Mutating a nanobody against an Endozoicomonas sulfurtransferase

The target was a rhodanese-related sulfurtransferase from Endozoicomonas.

Target sequence, possibly one domain of the protein: MSASKLHYFFALFLTVLCNHLFAGELDQAKAYDKHYPEIKYQDLRKSIDAGEVFIIDVNSEQTYKQGHLPTAVSMVDEKKLEERMPFNKDYPIVVYCGGPQCTAWYKGADFAAARGYNSIRHYKGGLKDWKAQGERLSTTAN

Starting nanobody, numbered sequentially along the chain: QVQLVETGGGLVQPGGSLRLSCTASGFTLSGFMTTWYRQAPGKQRELVAVISGNGSTTNYTDSVRGRFTISRDNTKNMVYLQMNSLKPEDTAVYYCNVPWLESWGQGTQVTVSS

Computed backbone of the complex, before any changes:
């Protein structure tokens, strides 16, 4: 078996393995990403500055207390979160968690959707991107 | 207690149809993205169909596209899977699920046999 055939076989094996690992997770993640559009840092920052967004942090209580996006309300106490959410069901909602690999935001997005909110977006970059942009985190109990 | 309950399975001949139903106990299913999975004997559970909370977005695995239809009636707190043109390879236990929920129901058996 020539060296070129061995390289092709190895590359083909890795491609098949990677495809298996992505297929199930990618399909579910694709459905969430399609239904709940991403908001990028620049638009999120603009919305925060304008006071025109309600932000849900779906991280653990410990992570929230150590630092969260400005104005973000924790999902840990769902009753308190629901009491703080805007009366206007068309008000923009943004959900986030730790970073691009985190899927905890699924629950936060569905939580808002189940309560009739119509404008729900995901800040996929989460805490990781916020810090990478040079932003400070808040420790204010909201 | 939060639980999903599947009904509507049965024995059907190839080419036949069944309608599966999914409802929730302990919470309201309306507004939650809901999926149908199936598991055939000796195989891994596989995604069949997905529907968004308001029903505006659907998707299907390729082997059922055009034959199966996922739908919901949020006034009845129900999600459905209409299965047409059934084939023996559709034989499985069918489960509904909310992707972030860590709990599975008992499922409903679909058997397609001549």

All structures and outcomes here were computed from structure predictions, and none was measured in an assay.

The first design, S30L in CDR1, ranked far worse than the starting nanobody. The binder's S30 had only grazed the target's A114, and with leucine there the complex could not be placed reliably. So marginal a contact does not explain the drop. The starting sequence remained the template, the best design so far, on which each new one was built.

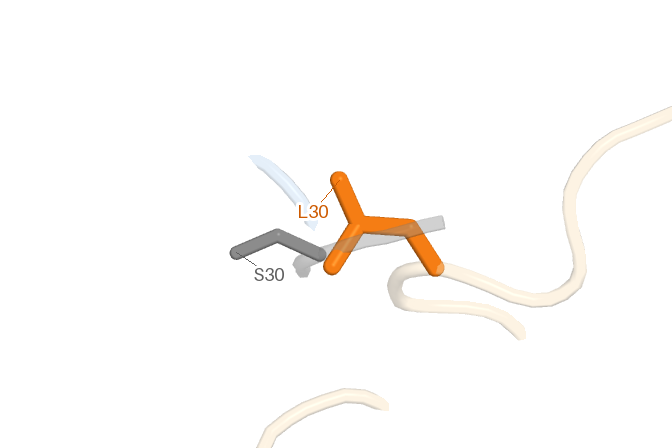
S30L, with the old side chain gray and the new one orange; target residues, blue in these close-ups, are too distant to be drawn here. These views use one predicted model apiece and draw its polar contacts as dashes; some don't hold up in repeat predictions, and the text doesn't count them.

With M33F, also in CDR1, the modelled interaction got stronger. Methionine had rested against the target's A31, Y32 and H35, with a backbone hydrogen bond to D110. Phenylalanine kept all of that and also packed against Y36 and D110, although the binder's V50 lost contact with the target's A31. A flat, rigid ring probably filled this largely aromatic patch better than a flexible chain. This design became the template.

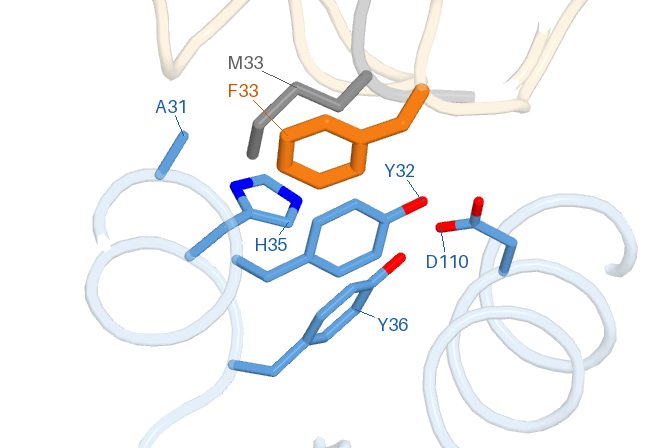
M33F among target residues A31, Y32, H35, Y36 and D110.

W100E in CDR3 was predicted to be very harmful. Tryptophan had lain against the target's Y106, K107 and D110 and donated a hydrogen bond to D110. The glutamate design had no dependable binding mode, plausibly because it removed a broad ring and put a negative charge beside an aspartate.

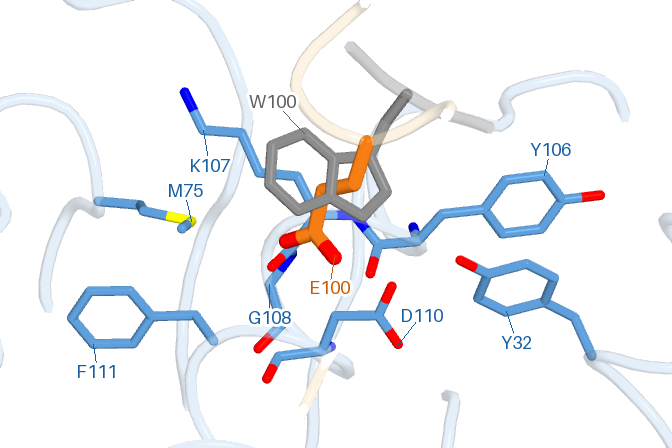
W100E laid onto the template's pose, near target residues Y106, K107, D110 and F111.

P99D, one position earlier, ranked far below the template. Proline had packed against the target's Q28 and Y32, whereas aspartate left the docking uncertain. Stripping water from a carboxylate is costly, and this site likely offered little in return.

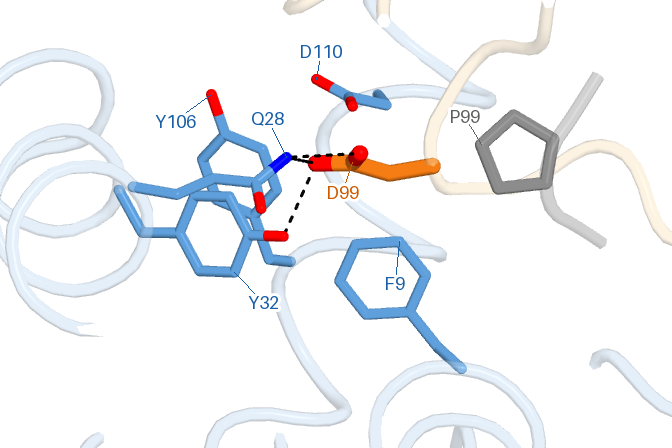
P99D with target residues Q28, Y32, Y106 and D110.

N54Y in CDR2 was expected to reduce affinity sharply. Asparagine had just brushed the target's H35, and no convincing complex emerged with tyrosine. The contacts give no clear reason for that.

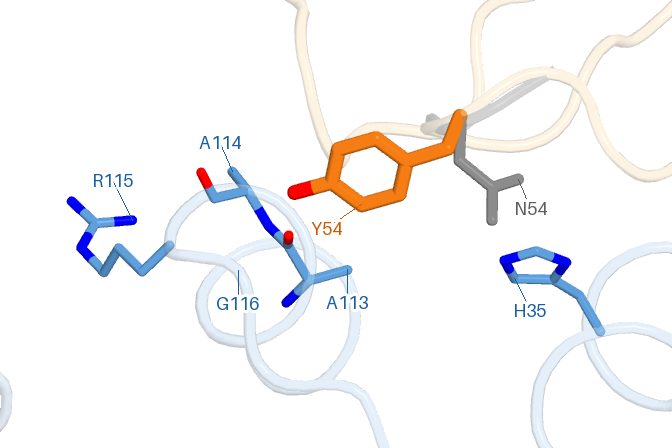
N54Y laid onto the template's pose, near target residues H35, A113, A114 and R115.

The modelled interaction got much weaker with T57K in CDR2. Threonine had packed against the target's K34 and H35 and hydrogen-bonded to H35. Lysine retained only the packing on H35, and the binder's F33 slipped off D110. Losing a well-placed hydroxyl while bringing a positive charge near K34 could account for the result.

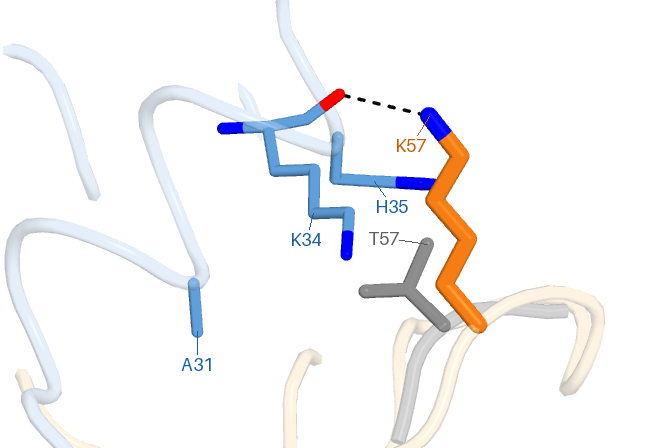
T57K beside target residues A31, K34 and H35.

F33K was expected to be a far weaker binder. The ring's contacts with the target's A31, Y32, H35, Y36 and D110 gave way to a complex with no trustworthy arrangement. Lysine might in principle pair with D110, but this patch seemed to need nonpolar coverage more than a charge.

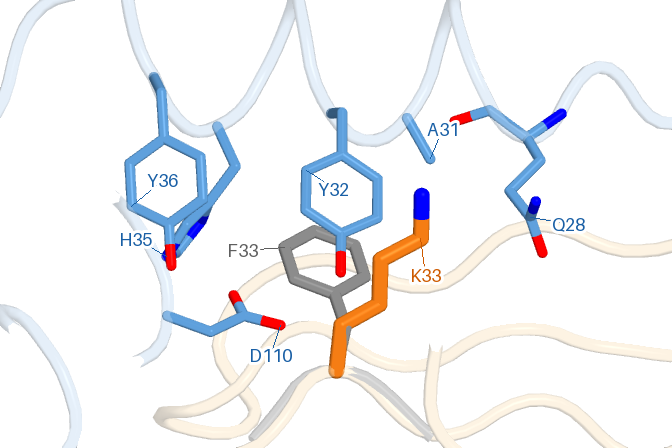
F33K laid onto the template's pose, among target residues A31, Y32, H35, Y36 and D110.

T35S + P99V ranked better than the template. In CDR1, T35 had hardly reached the target's Q28, while the smaller serine formed a hydrogen bond to it. In CDR3, valine preserved proline's packing on Q28 and Y32 and extended it to Y106. Elsewhere, the binder's V50 picked up the target's L26, and F33 stopped packing on D110. Both the hydrogen bond and the wider nonpolar contact could have helped, but neither mutation was tested alone. Both joined M33F in the template.

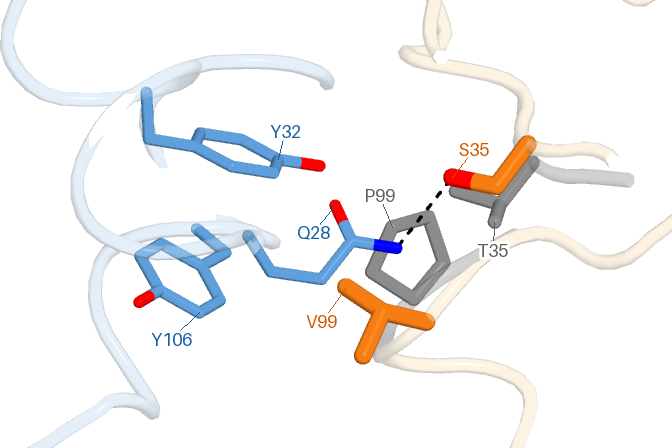
T35S + P99V with target residues Q28, Y32 and Y106.

S30K + S56P was predicted to do considerable harm. Lysine in CDR1 skimmed the target's A114 much as serine had, and proline in CDR2 gave up serine's faint contact with H35. The binder's T61 gained a hydrogen bond to the target's E25, but W100 lost its packing on Y106 and D110 and its hydrogen bond to D110. Altered loop shapes may have unseated the tryptophan, though the blame cannot be assigned to either mutation.

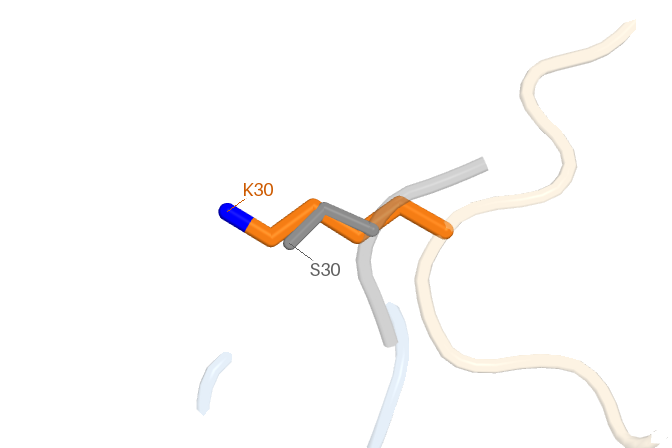
S30K from S30K + S56P, with no target residue close enough to be drawn.

G31N in CDR1 also ranked far worse. Glycine had sat lightly against the target's D110, A113 and A114. Asparagine packed on A114, but the backbone hydrogen bond from the binder's F33 to D110 disappeared. Having no side chain may have let the loop approach this helix closely, or adopt a shape that other residues resist.

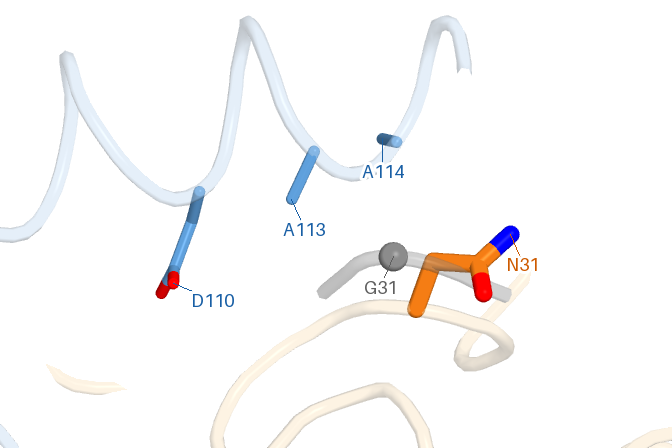
G31N facing target residues D110, A113 and A114.

V99Q made the modelled interaction much weaker. Glutamine still packed against the target's Q28 and Y106, and even added a hydrogen bond to Q28, but it lost valine's contact with Y32. Together with the aspartate result, this suggested that the position suited a compact nonpolar side chain better than a polar one.

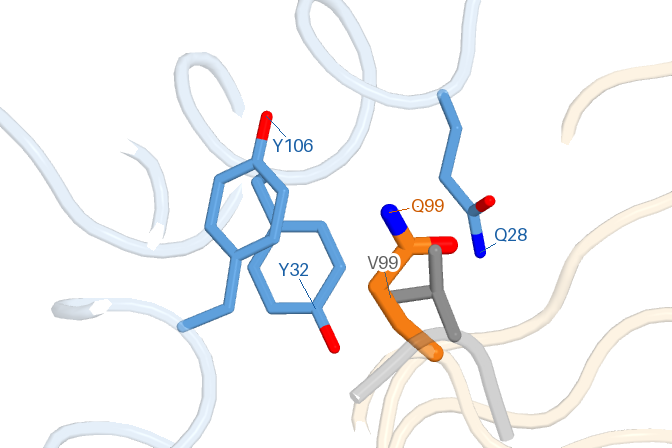
V99Q with target residues Q28, Y32 and Y106.

A large drop in affinity was predicted for W100Q. Glutamine still hydrogen-bonded to the target's D110, but the packing against Y106, K107 and D110 was gone. The nanobody shifted, and its V99 came away from the target's Q28 and Y32. Since neutral glutamine failed as glutamate had, charge was probably not the whole problem, and tryptophan's broad surface appeared to matter.

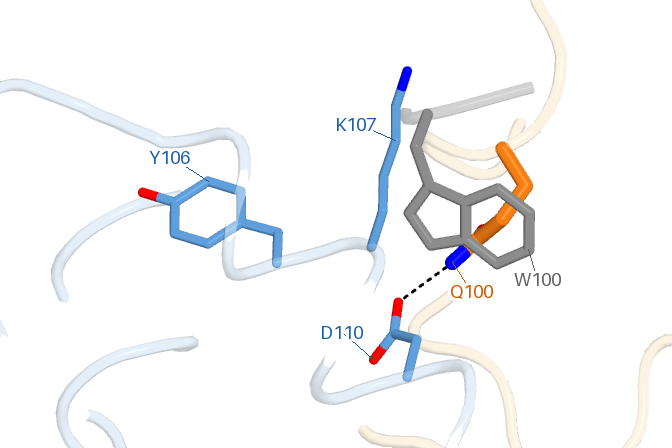
W100Q with the old binder laid onto the new pose, beside target residues Y106, K107 and D110.

G31K ranked far behind the template. Glycine's light contacts with the target's D110, A113 and A114 were replaced by a complex that could not be modelled with confidence. Despite the nearby aspartate, lysine was no remedy, which fitted the idea that this spot tolerated little side chain.

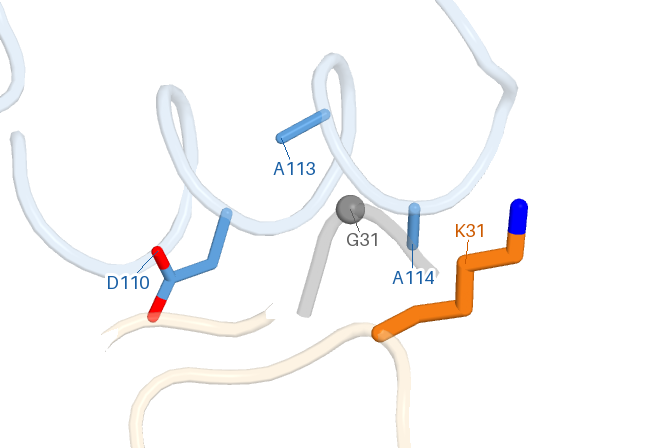
G31K near target residues D110, A113 and A114.

N59M in CDR2 was expected to enhance affinity. Asparagine had packed only against the target's L26, while methionine reached K30, A31 and K34 as well. Lysines have long hydrocarbon stems, so a flexible nonpolar side chain could plausibly lie along them while covering the leucine and alanine. The mutation was carried into the template.

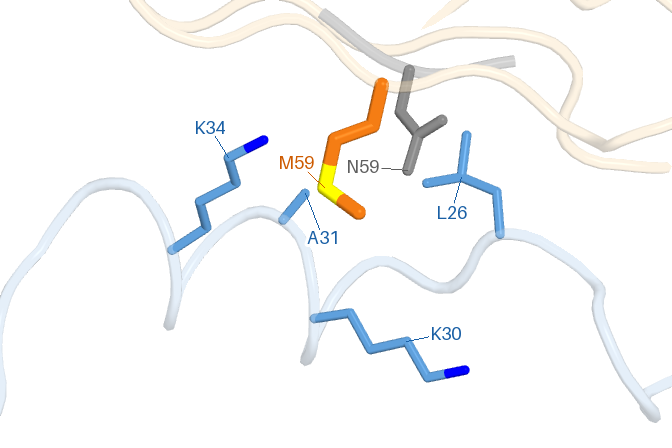
N59M against target residues L26, K30, A31 and K34.

F33Y + W100Y was predicted to be a much weaker binder. Y33 hydrogen-bonded to the backbone of the target's A31 and still packed on A31, Y32 and H35, but no longer on Y36. Y100 traded all of tryptophan's contacts for a hydrogen bond to the target's E78. The binder's E102 gained packing and a salt bridge with K107, while V99 lost Q28. The new polar contacts apparently did not repay the lost packing, although the effects of the two mutations could not be separated.

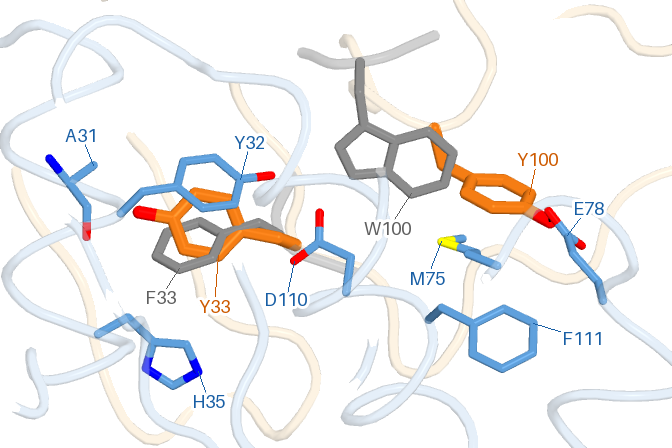
F33Y + W100Y with target residues A31, Y32, H35, E78 and D110.

The best design overall was M33F + T35S + N59M + P99V. It ranked far better than the starting nanobody, and its interface was predicted with confidence.

Final sequence: QVQLVETGGGLVQPGGSLRLSCTASGFTLSGFFTSWYRQAPGKQRELVAVISGNGSTTMYTDSVRGRFTISRDNTKNMVYLQMNSLKPEDTAVYYCNVVWLESWGQGTQVTVSS

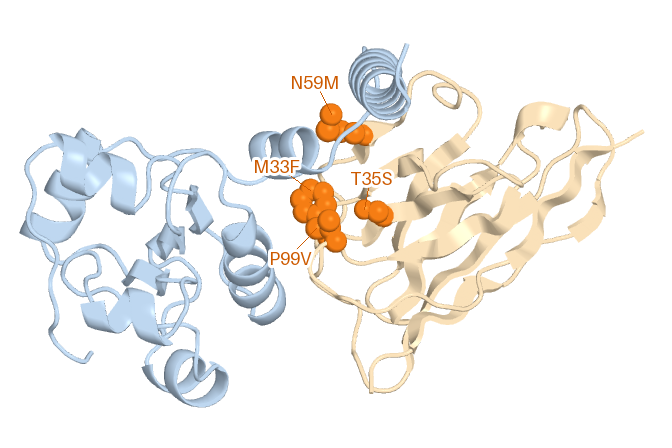
The final complex, with the target pale blue, the binder pale orange and the side chains that differ from the start shown as orange spheres.

For this target, the predictions favored close packing across two helical stretches, Q28 to H35 and Y106 to A114. On the binder, that meant phenylalanine at 33 against the target's A31, Y32, H35 and Y36, and tryptophan at 100 covering Y106, K107 and D110 while hydrogen-bonding to D110. Position 99 suited a compact nonpolar residue such as valine against Q28, Y32 and Y106, and position 59 a longer one such as methionine across L26, K30, A31 and K34. The binder's F32, L47, V50 and S52 supplied further packing but were never varied.

The favored polar contacts were hydrogen bonds from the binder's T57 to the target's H35, and from S35 and the untested framework residue Y37 to Q28. The predictions argued against charge at binder positions 33, 57, 99 and 100, against replacing G31, and against larger residues at 30 and 54, however peripheral those looked. They also disfavored giving up packing for polar contacts: a hydrogen bond at 99 or 100 did not rescue a design that had lost its close fit.